# Minibinder variants against a Streptomyces GCN5-related N-acetyltransferase

The target is a GCN5-related N-acetyltransferase from Streptomyces.

Target sequence: MIGGMANSPISAPTPRAASVATERLLLRPVRQADVPAITRLWTDPQVRHHLGGPVAEQVVRIRQRRVVGAPGVHAVVRAADGVLLGIVTVEPEAREGETEVSYQFLPEHWGHGYAREAVAAVVEATLAGTPSVVALTQEANHRSRRLLEAVGMTHVSSFVEYDAHQVLYRRSR

Starting binder: YDFDEMFKRALKRLQEEFPPMSLKEYAEFREDFRELFENFVKEMRSRGLDLDSEEGVEELIRRWVEYMKRYLKGKTNSSED

A model of the two together, with the target as the first chain:
Amino acid sequence: MIGGMANSPISAPTPRAASVATERLLLRPVRQADVPAITRLWTDPQVRHHLGGPVAEQVVRIRQRRVVGAPGVHAVVRAADGVLLGIVTVEPEAREGETEVSYQFLPEHWGHGYAREAVAAVVEATLAGTPSVVALTQEANHRSRRLLEAVGMTHVSSFVEYDAHQVLYRRSR
Amino acid sequence: YDFDEMFKRALKRLQEEFPPMSLKEYAEFREDFRELFENFVKEMRSRGLDLDSEEGVEELIRRWVEYMKRYLKGKTNSSED
Repeated sequence: MIGGMANSPISAPTPRAASVATERLLLRPVRQADVPAITRLWTDPQVRHHLGGPVAEQVVRIRQRRVVGAPGVHAVVRAADGVLLGIVTVEPEAREGETEVSYQFLPEHWGHGYAREAVAAVVEATLAGTPSVVALTQEANHRSRRLLEAVGMTHVSSFVEYDAHQVLYRRSR
Repeated sequence: YDFDEMFKRALKRLQEEFPPMSLKEYAEFREDFRELFENFVKEMRSRGLDLDSEEGVEELIRRWVEYMKRYLKGKTNSSED
């Protein structure tokens, strides 16, 4: 027997995560050269303050192997000089069928509105293809909460997850 | 308790609940997973989890799989700081 056809069609071309440009930023797939800077997002104590503490070495090795070209993971690069500032991640259907966005930025690049600019662009692009987008952050992370509000997201629920009080934000089309 | 049997059960459960990681990757990182599991077992025992009962073993596995899914996703809370 030479095989039957699968019941499902081949997946449509994908990308939620096409490159996105803003006034100051390029959001693109992760490249191998980004890995050292991205690794700092998993190991830097300032970044990890509201994220549950240090990531084990074994997990860091697994993540380093998987991050290059990972679907939905955008390297956030400053267009003027090519410096990597952080990442924004989009996970389709990650939370009860809704697309989830998250982000982390290197501490030396905080305070310039880069995260707000990047997240706003990603939220807009995401809502072009799905009815809603959500984001999760710790209740105590007031800067992140203000950012999510500034990009038009609204606090919709609270709960305990990852051993911390979390708040869920949503924006709908 | 039988560490090797618990680890086999735990890794199989993780493979079932986290399919985005391929079987090749699970094999490649098997020793990393084993070390992570061993450390987790030591921590849960130190907190008083009873690994001489099936209920305790199942609870250990459930907690470890949930912990690993969180970390393998690369999912982090959003932060601008």

All structures and outcomes here are computed predictions, and none has been tested by experiment.

1. The first variant changes the binder's T to D at position 76 and D to F at position 81. It ranks better than the start and becomes the current lead. In a shifted binding mode, D76 trades a hydrogen bond with target Q104 for salt bridges with R48 and R63, while F81 keeps target W110 and adds R143. An acid plausibly suits these arginines, though either tail mutation could be responsible.

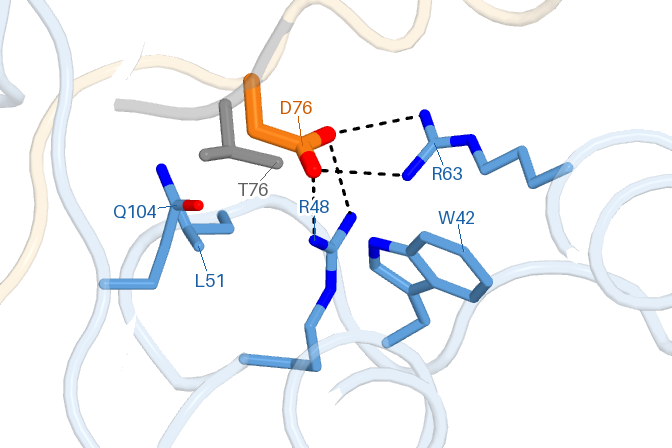
T to D at position 76, with the old side chain gray, the new one orange, and target residues including R48, L51 and R63 blue. Each close-up shows one of several predicted models, with close polar atoms joined by dashes; some don't hold up in repeat predictions, and the text doesn't count them.

2. Changing E to D at position 28 and F to A at position 33 gives a large predicted loss. In the current lead, these helix 2 residues pair with target R65 and rest against target I62, respectively. The variant cannot be placed reliably, so shorter reach and lost hydrophobic surface are only possible causes.

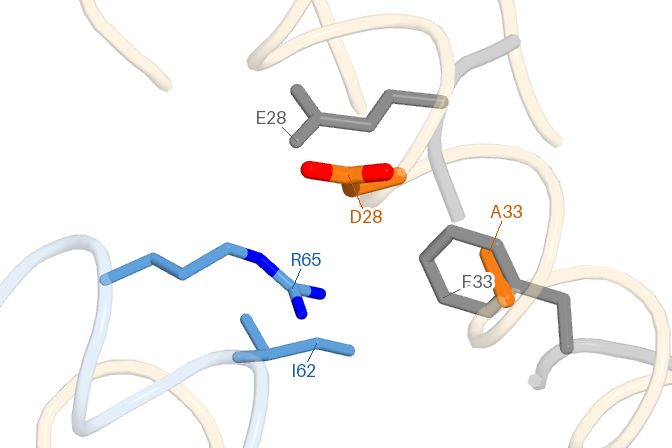
E to D at position 28 and F to A at position 33, beside target I62 and R65.

3. With P to D at position 20 and L to K at position 72, the design ranks far worse, and its position on the target is uncertain. Binder P20 only grazes target R66, but L72 in helix 3 lies against target I62. Lysine may suit that nonpolar contact poorly, and removing proline may loosen the loop.

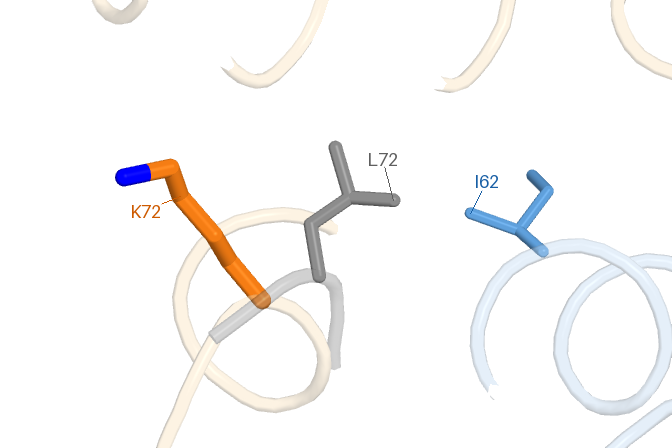
L to K at position 72 near target I62, with the variant overlaid on the earlier design's pose.

4. Mutating F to Y at position 18 and F to W at position 29 is predicted to weaken binding greatly. Binder F18 is peripheral, whereas F29 sits against target I62 and R65. Tryptophan may be too bulky there, but no dependable complex emerges to show it.

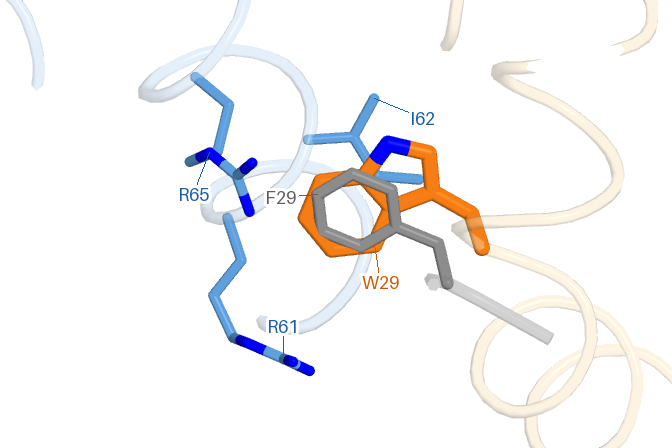
F to W at position 29, with target R61, I62 and R65.

5. A variant combining M to H at position 21, L to I at position 36 and E to L at position 80 ranks far worse. The original residues touch target R66, Q58 with V59, and W110 with A115, respectively. With separate patches altered and no trustworthy placement, the cause is unresolved.

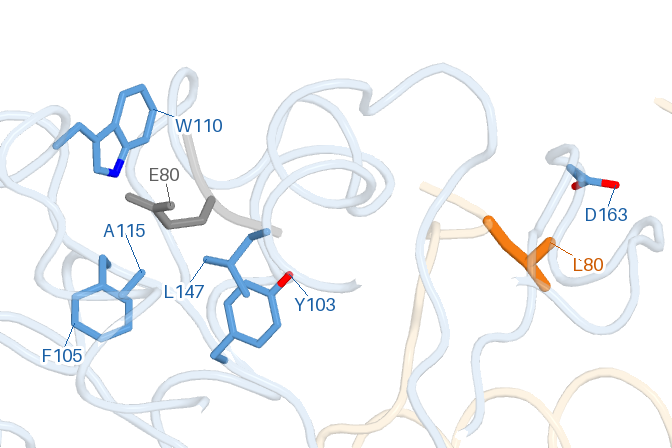
E to L at position 80 near target W110 and A115, with the variant overlaid on the earlier design's pose.

6. Together, D to Y at position 32, F to S at position 33 and F to I at position 81 leave the ranking about the same and are not kept. As the binder repositions, Y32 gives up the salt bridge to target R61 and lies across A56, Q58 and V59. Binder S33 loses target I62, while I81 reaches target H49 and H50. The new contacts may offset the lost ones.

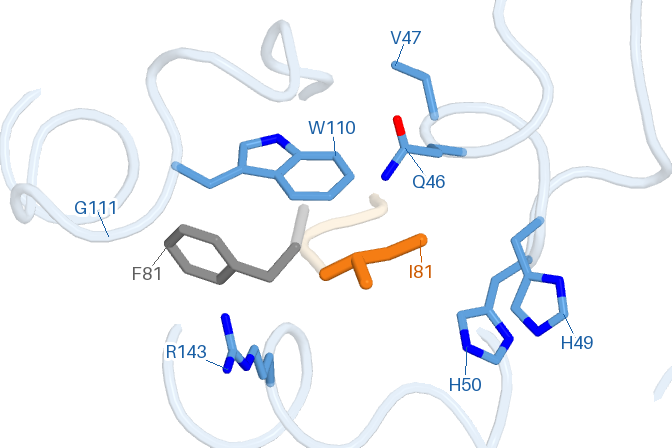
F to I at position 81, among target H49, H50, W110 and R143.

7. The mutations N to H at position 77, S to V at position 79 and E to R at position 80 make little predicted difference, and the current lead stays. The tail loses hydrogen bonds to target Y103, Q104, N141 and Q166, and the new residues only skim the surface. This suggests that the earlier tail arrangement contributes little overall.

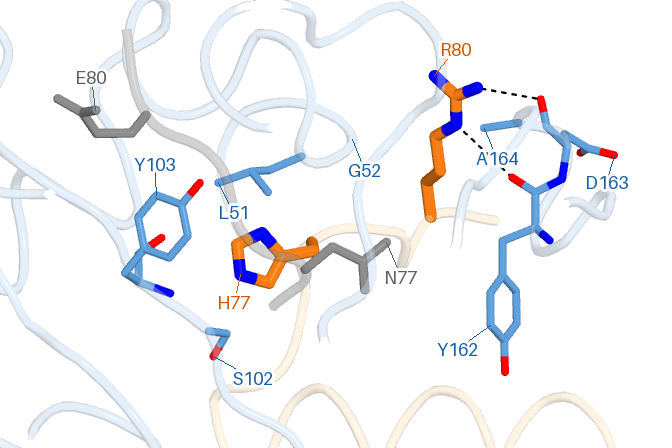
N to H at position 77 and E to R at position 80, near target L51, Y162 and D163.

8. Changing F to L at position 29, D to L at position 76 and E to Q at position 80 is expected to reduce affinity sharply. The binder loses the ring facing target I62 and R65, and the charge paired with target R48 and R63. Either could matter, but the modelled complex is too uncertain to tell.

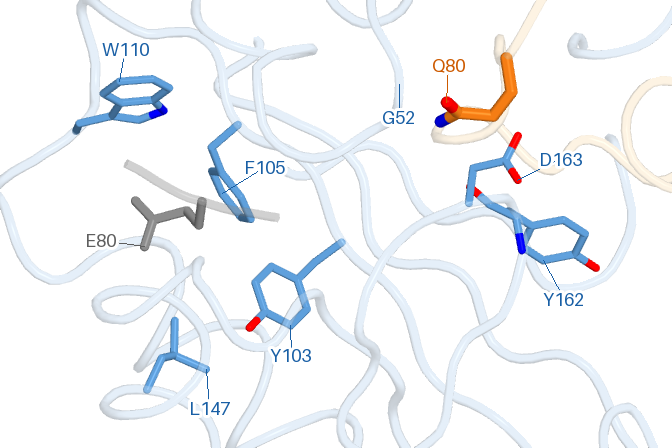
E to Q at position 80 near target Y103 and W110, with the variant overlaid on the earlier design's pose.

9. The variant with D to W at position 76 and E to I at position 80 ranks worse. The binder moves, and W76 settles among target W42, R63, V73, I87 and T89, while I80 only brushes target L51. The added nonpolar contact apparently fails to make up for the lost D76 salt bridges and neighboring tail contacts.

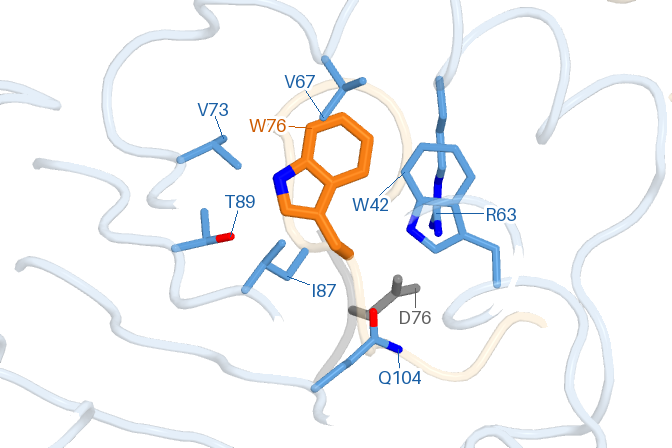
D to W at position 76, with target W42, R63, V73, I87 and T89.

10. Combining M to I at position 21, F to Y at position 29 and K to R at position 75 yields a predicted loss. Binder I21 touches target I62 instead of R66, Y29 adds a hydrogen bond to target R65, and R75 pairs with target E91 instead of E100. Binder R70 picks up E100 but also approaches target R95, so repulsion may contribute.

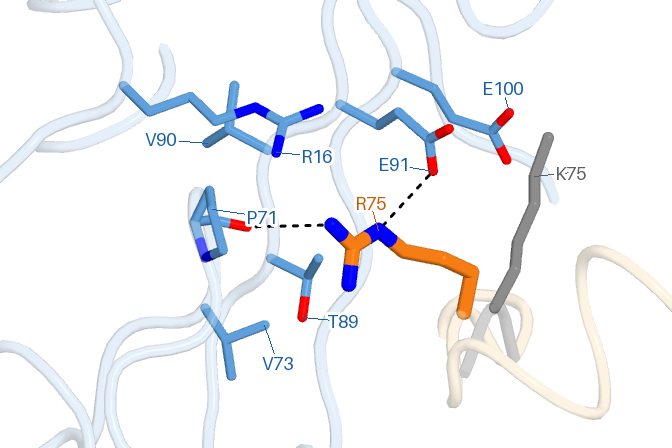
K to R at position 75, near target P71, T89, E91 and E100.

11. Mutating F to E at position 29, R to L at position 70 and S to N at position 78 is predicted to weaken binding. Binder E29 gains salt bridges to target R65 and R66, and L70 still touches target Y162, but N78 loses hydrogen bonds to target V101, L136 and T137. The cost may lie in the tail or in placing a charge against nonpolar target I62.

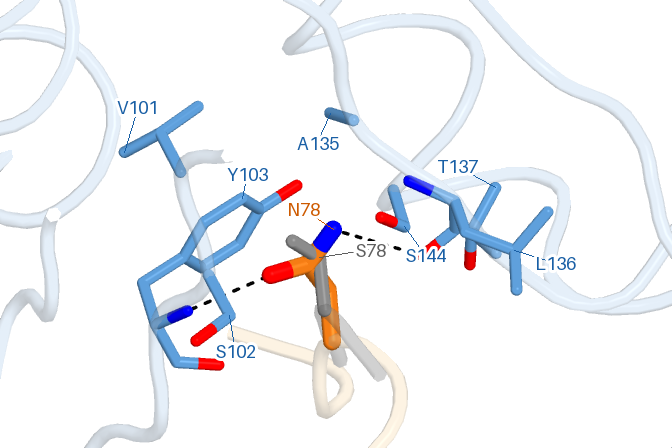
S to N at position 78, beside target V101, Y103, L136 and T137.

12. With K to E at position 8, Y to Q at position 71 and S to K at position 79, the variant ranks far better and becomes the current lead. In an altered binding mode, Q71 keeps the backbone hydrogen bond to target R63, adds one from its side chain and contacts target V59. Binder K79 leaves target Y103 and N141 to hover near D163 and A164, while E8 makes no lasting contact. Glutamine's amide is a plausible contributor, but its effect is not isolated.

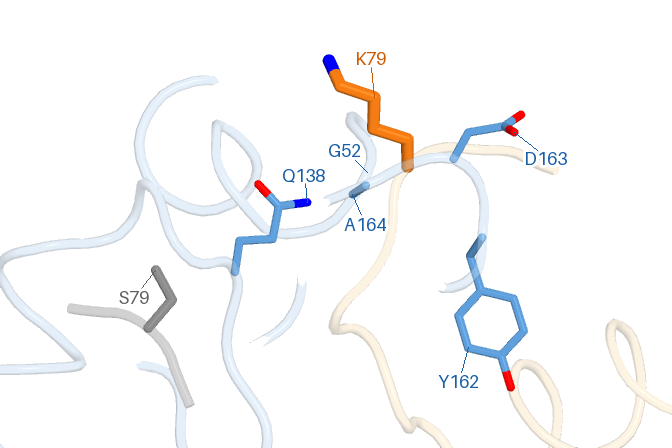
S to K at position 79 near target Y162, D163 and A164, with the old binder overlaid on the new pose.

13. Changing K to F at position 75 and S to H at position 78 is roughly neutral, and neither is retained. Binder F75 exchanges salt bridges with target E91 and E100 for a patch including W42, V67 and V73, while H78 stays on target Y162. The binder resettles and its D76 loses its salt bridges, so hydrophobic contact may be compensating for lost charge pairing.

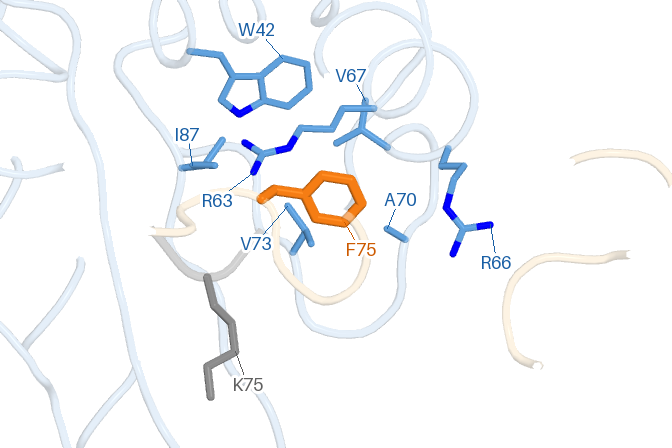
K to F at position 75 near target W42, R63, V67 and V73, with the old binder overlaid on the new pose.

14. The pair L to Q at position 36 and Q to V at position 71 brings a large predicted loss. The binder shifts, Q36 no longer reaches target V59, and V71 cannot form a side-chain hydrogen bond with target R63. This fits a preference for nonpolar contact at position 36 and polar contact at 71, without separating the effects.

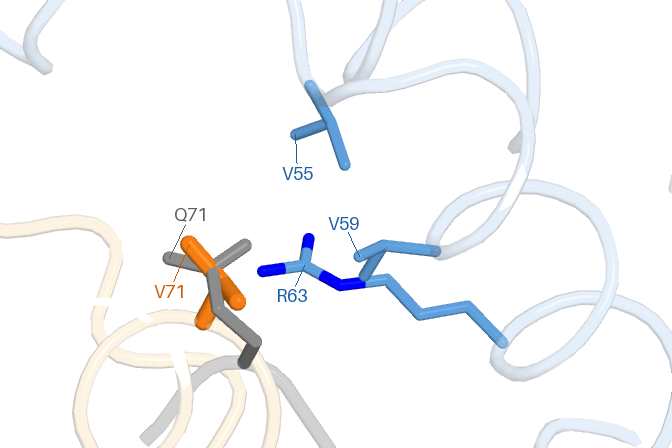
Q to V at position 71, with target V55, V59 and R63.

15. Mutating E to L at position 35 and E to S at position 80 is expected to enhance affinity, and this variant becomes the current lead. Binder L35 lies against target Q58 where glutamate formed a hydrogen bond, and S80 drops faint contacts around target D163. Closer packing or removal of an acid near D163 could explain the gain.

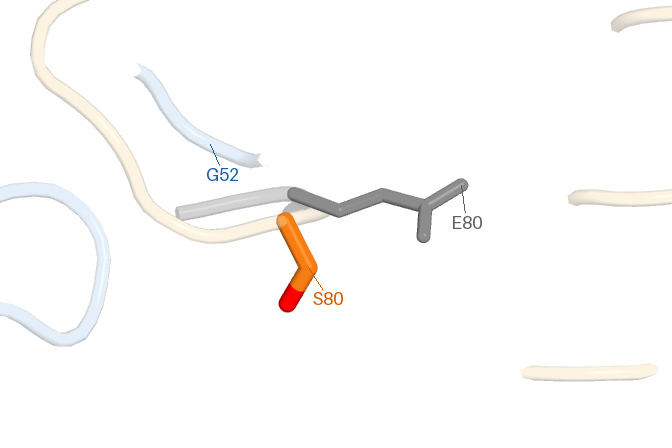
E to S at position 80, near target G52.

16. A variant carrying E to Y at position 28 and L to W at position 36 ranks far worse, with no reliable bound arrangement. Tyrosine cannot keep the salt bridge to target R65, and tryptophan may crowd target Q58 and V59.

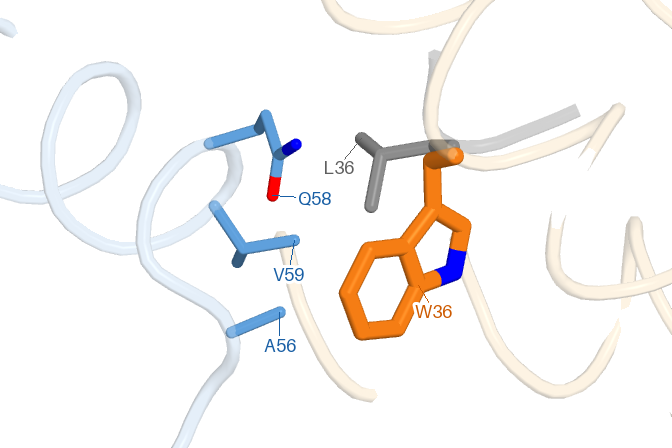
L to W at position 36, beside target A56, Q58 and V59.

17. The mutations F to Y at position 29, D to N at position 76 and F to N at position 81 give a predicted loss. Binder Y29 keeps the same partners, and position 81 has little contact to lose. Neutral N76 forfeits the salt bridges to target R48 and R63, and binder N77 and S78 rearrange their hydrogen bonds, making the lost charge a plausible cause.

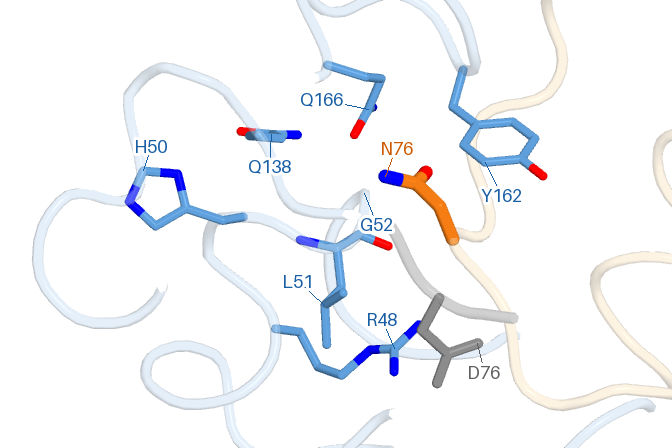
D to N at position 76, with target R48, L51 and Y162.

18. Changing M to A at position 21, L to H at position 36 and N to L at position 77 is predicted to weaken binding substantially. In the displaced binder, A21 loses target R66, H36 loses target V59, and L77 touches target Q166 without hydrogen bonding. Any of these may contribute, and the lost V59 contact echoes variant 14.

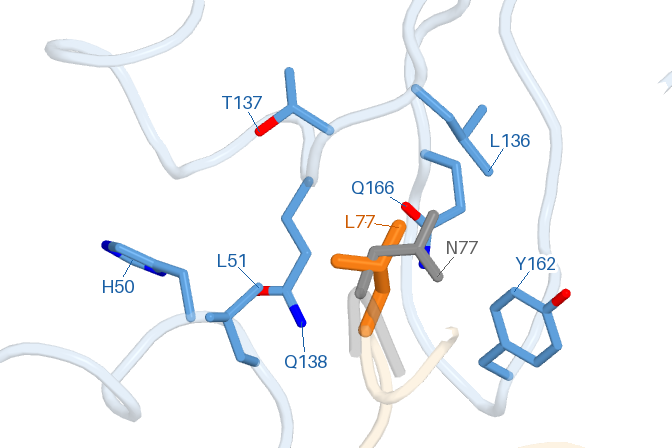
N to L at position 77, among target L136, Q138, Y162 and Q166.

The best design overall is variant 15, which also carries the mutations of variants 1 and 12. It ranks far better than the start, and its interface is predicted with confidence.

Final binder: YDFDEMFERALKRLQEEFPPMSLKEYAEFREDFRLLFENFVKEMRSRGLDLDSEEGVEELIRRWVEYMKRQLKGKDNSKSF

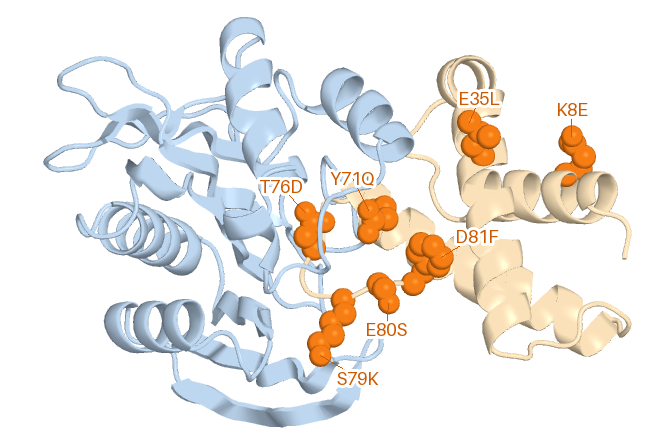
The final complex, with the target pale blue, the binder pale orange and side chains that differ from the start as orange spheres.

Because mutations always come in groups, preferences at single positions are inferences. The predictions favor a nonpolar binder face against the target helix bearing Q58, V59 and I62, supplied by F29, F33, L35, L36 and L72. Around it, binder acids E25, E28 and D32 pair with target R66, R65 and R61, and binder M21 rests on R66. Glutamine is favored at position 71 for hydrogen bonding to target R63, and aspartate at 76 for target R48 and R63. Binder K73 and K75 complement the acidic target patch at E91 and E100.

The predictions argue most consistently against replacing binder L36 or F29, even conservatively, and against neutral residues at 76, since every such variant ranks below its lead. Positions 32, 33 and 75 and the tail from 77 to 81 accept other side chains in some combinations. Added bulk or extra contacts alone do not ensure a predicted gain.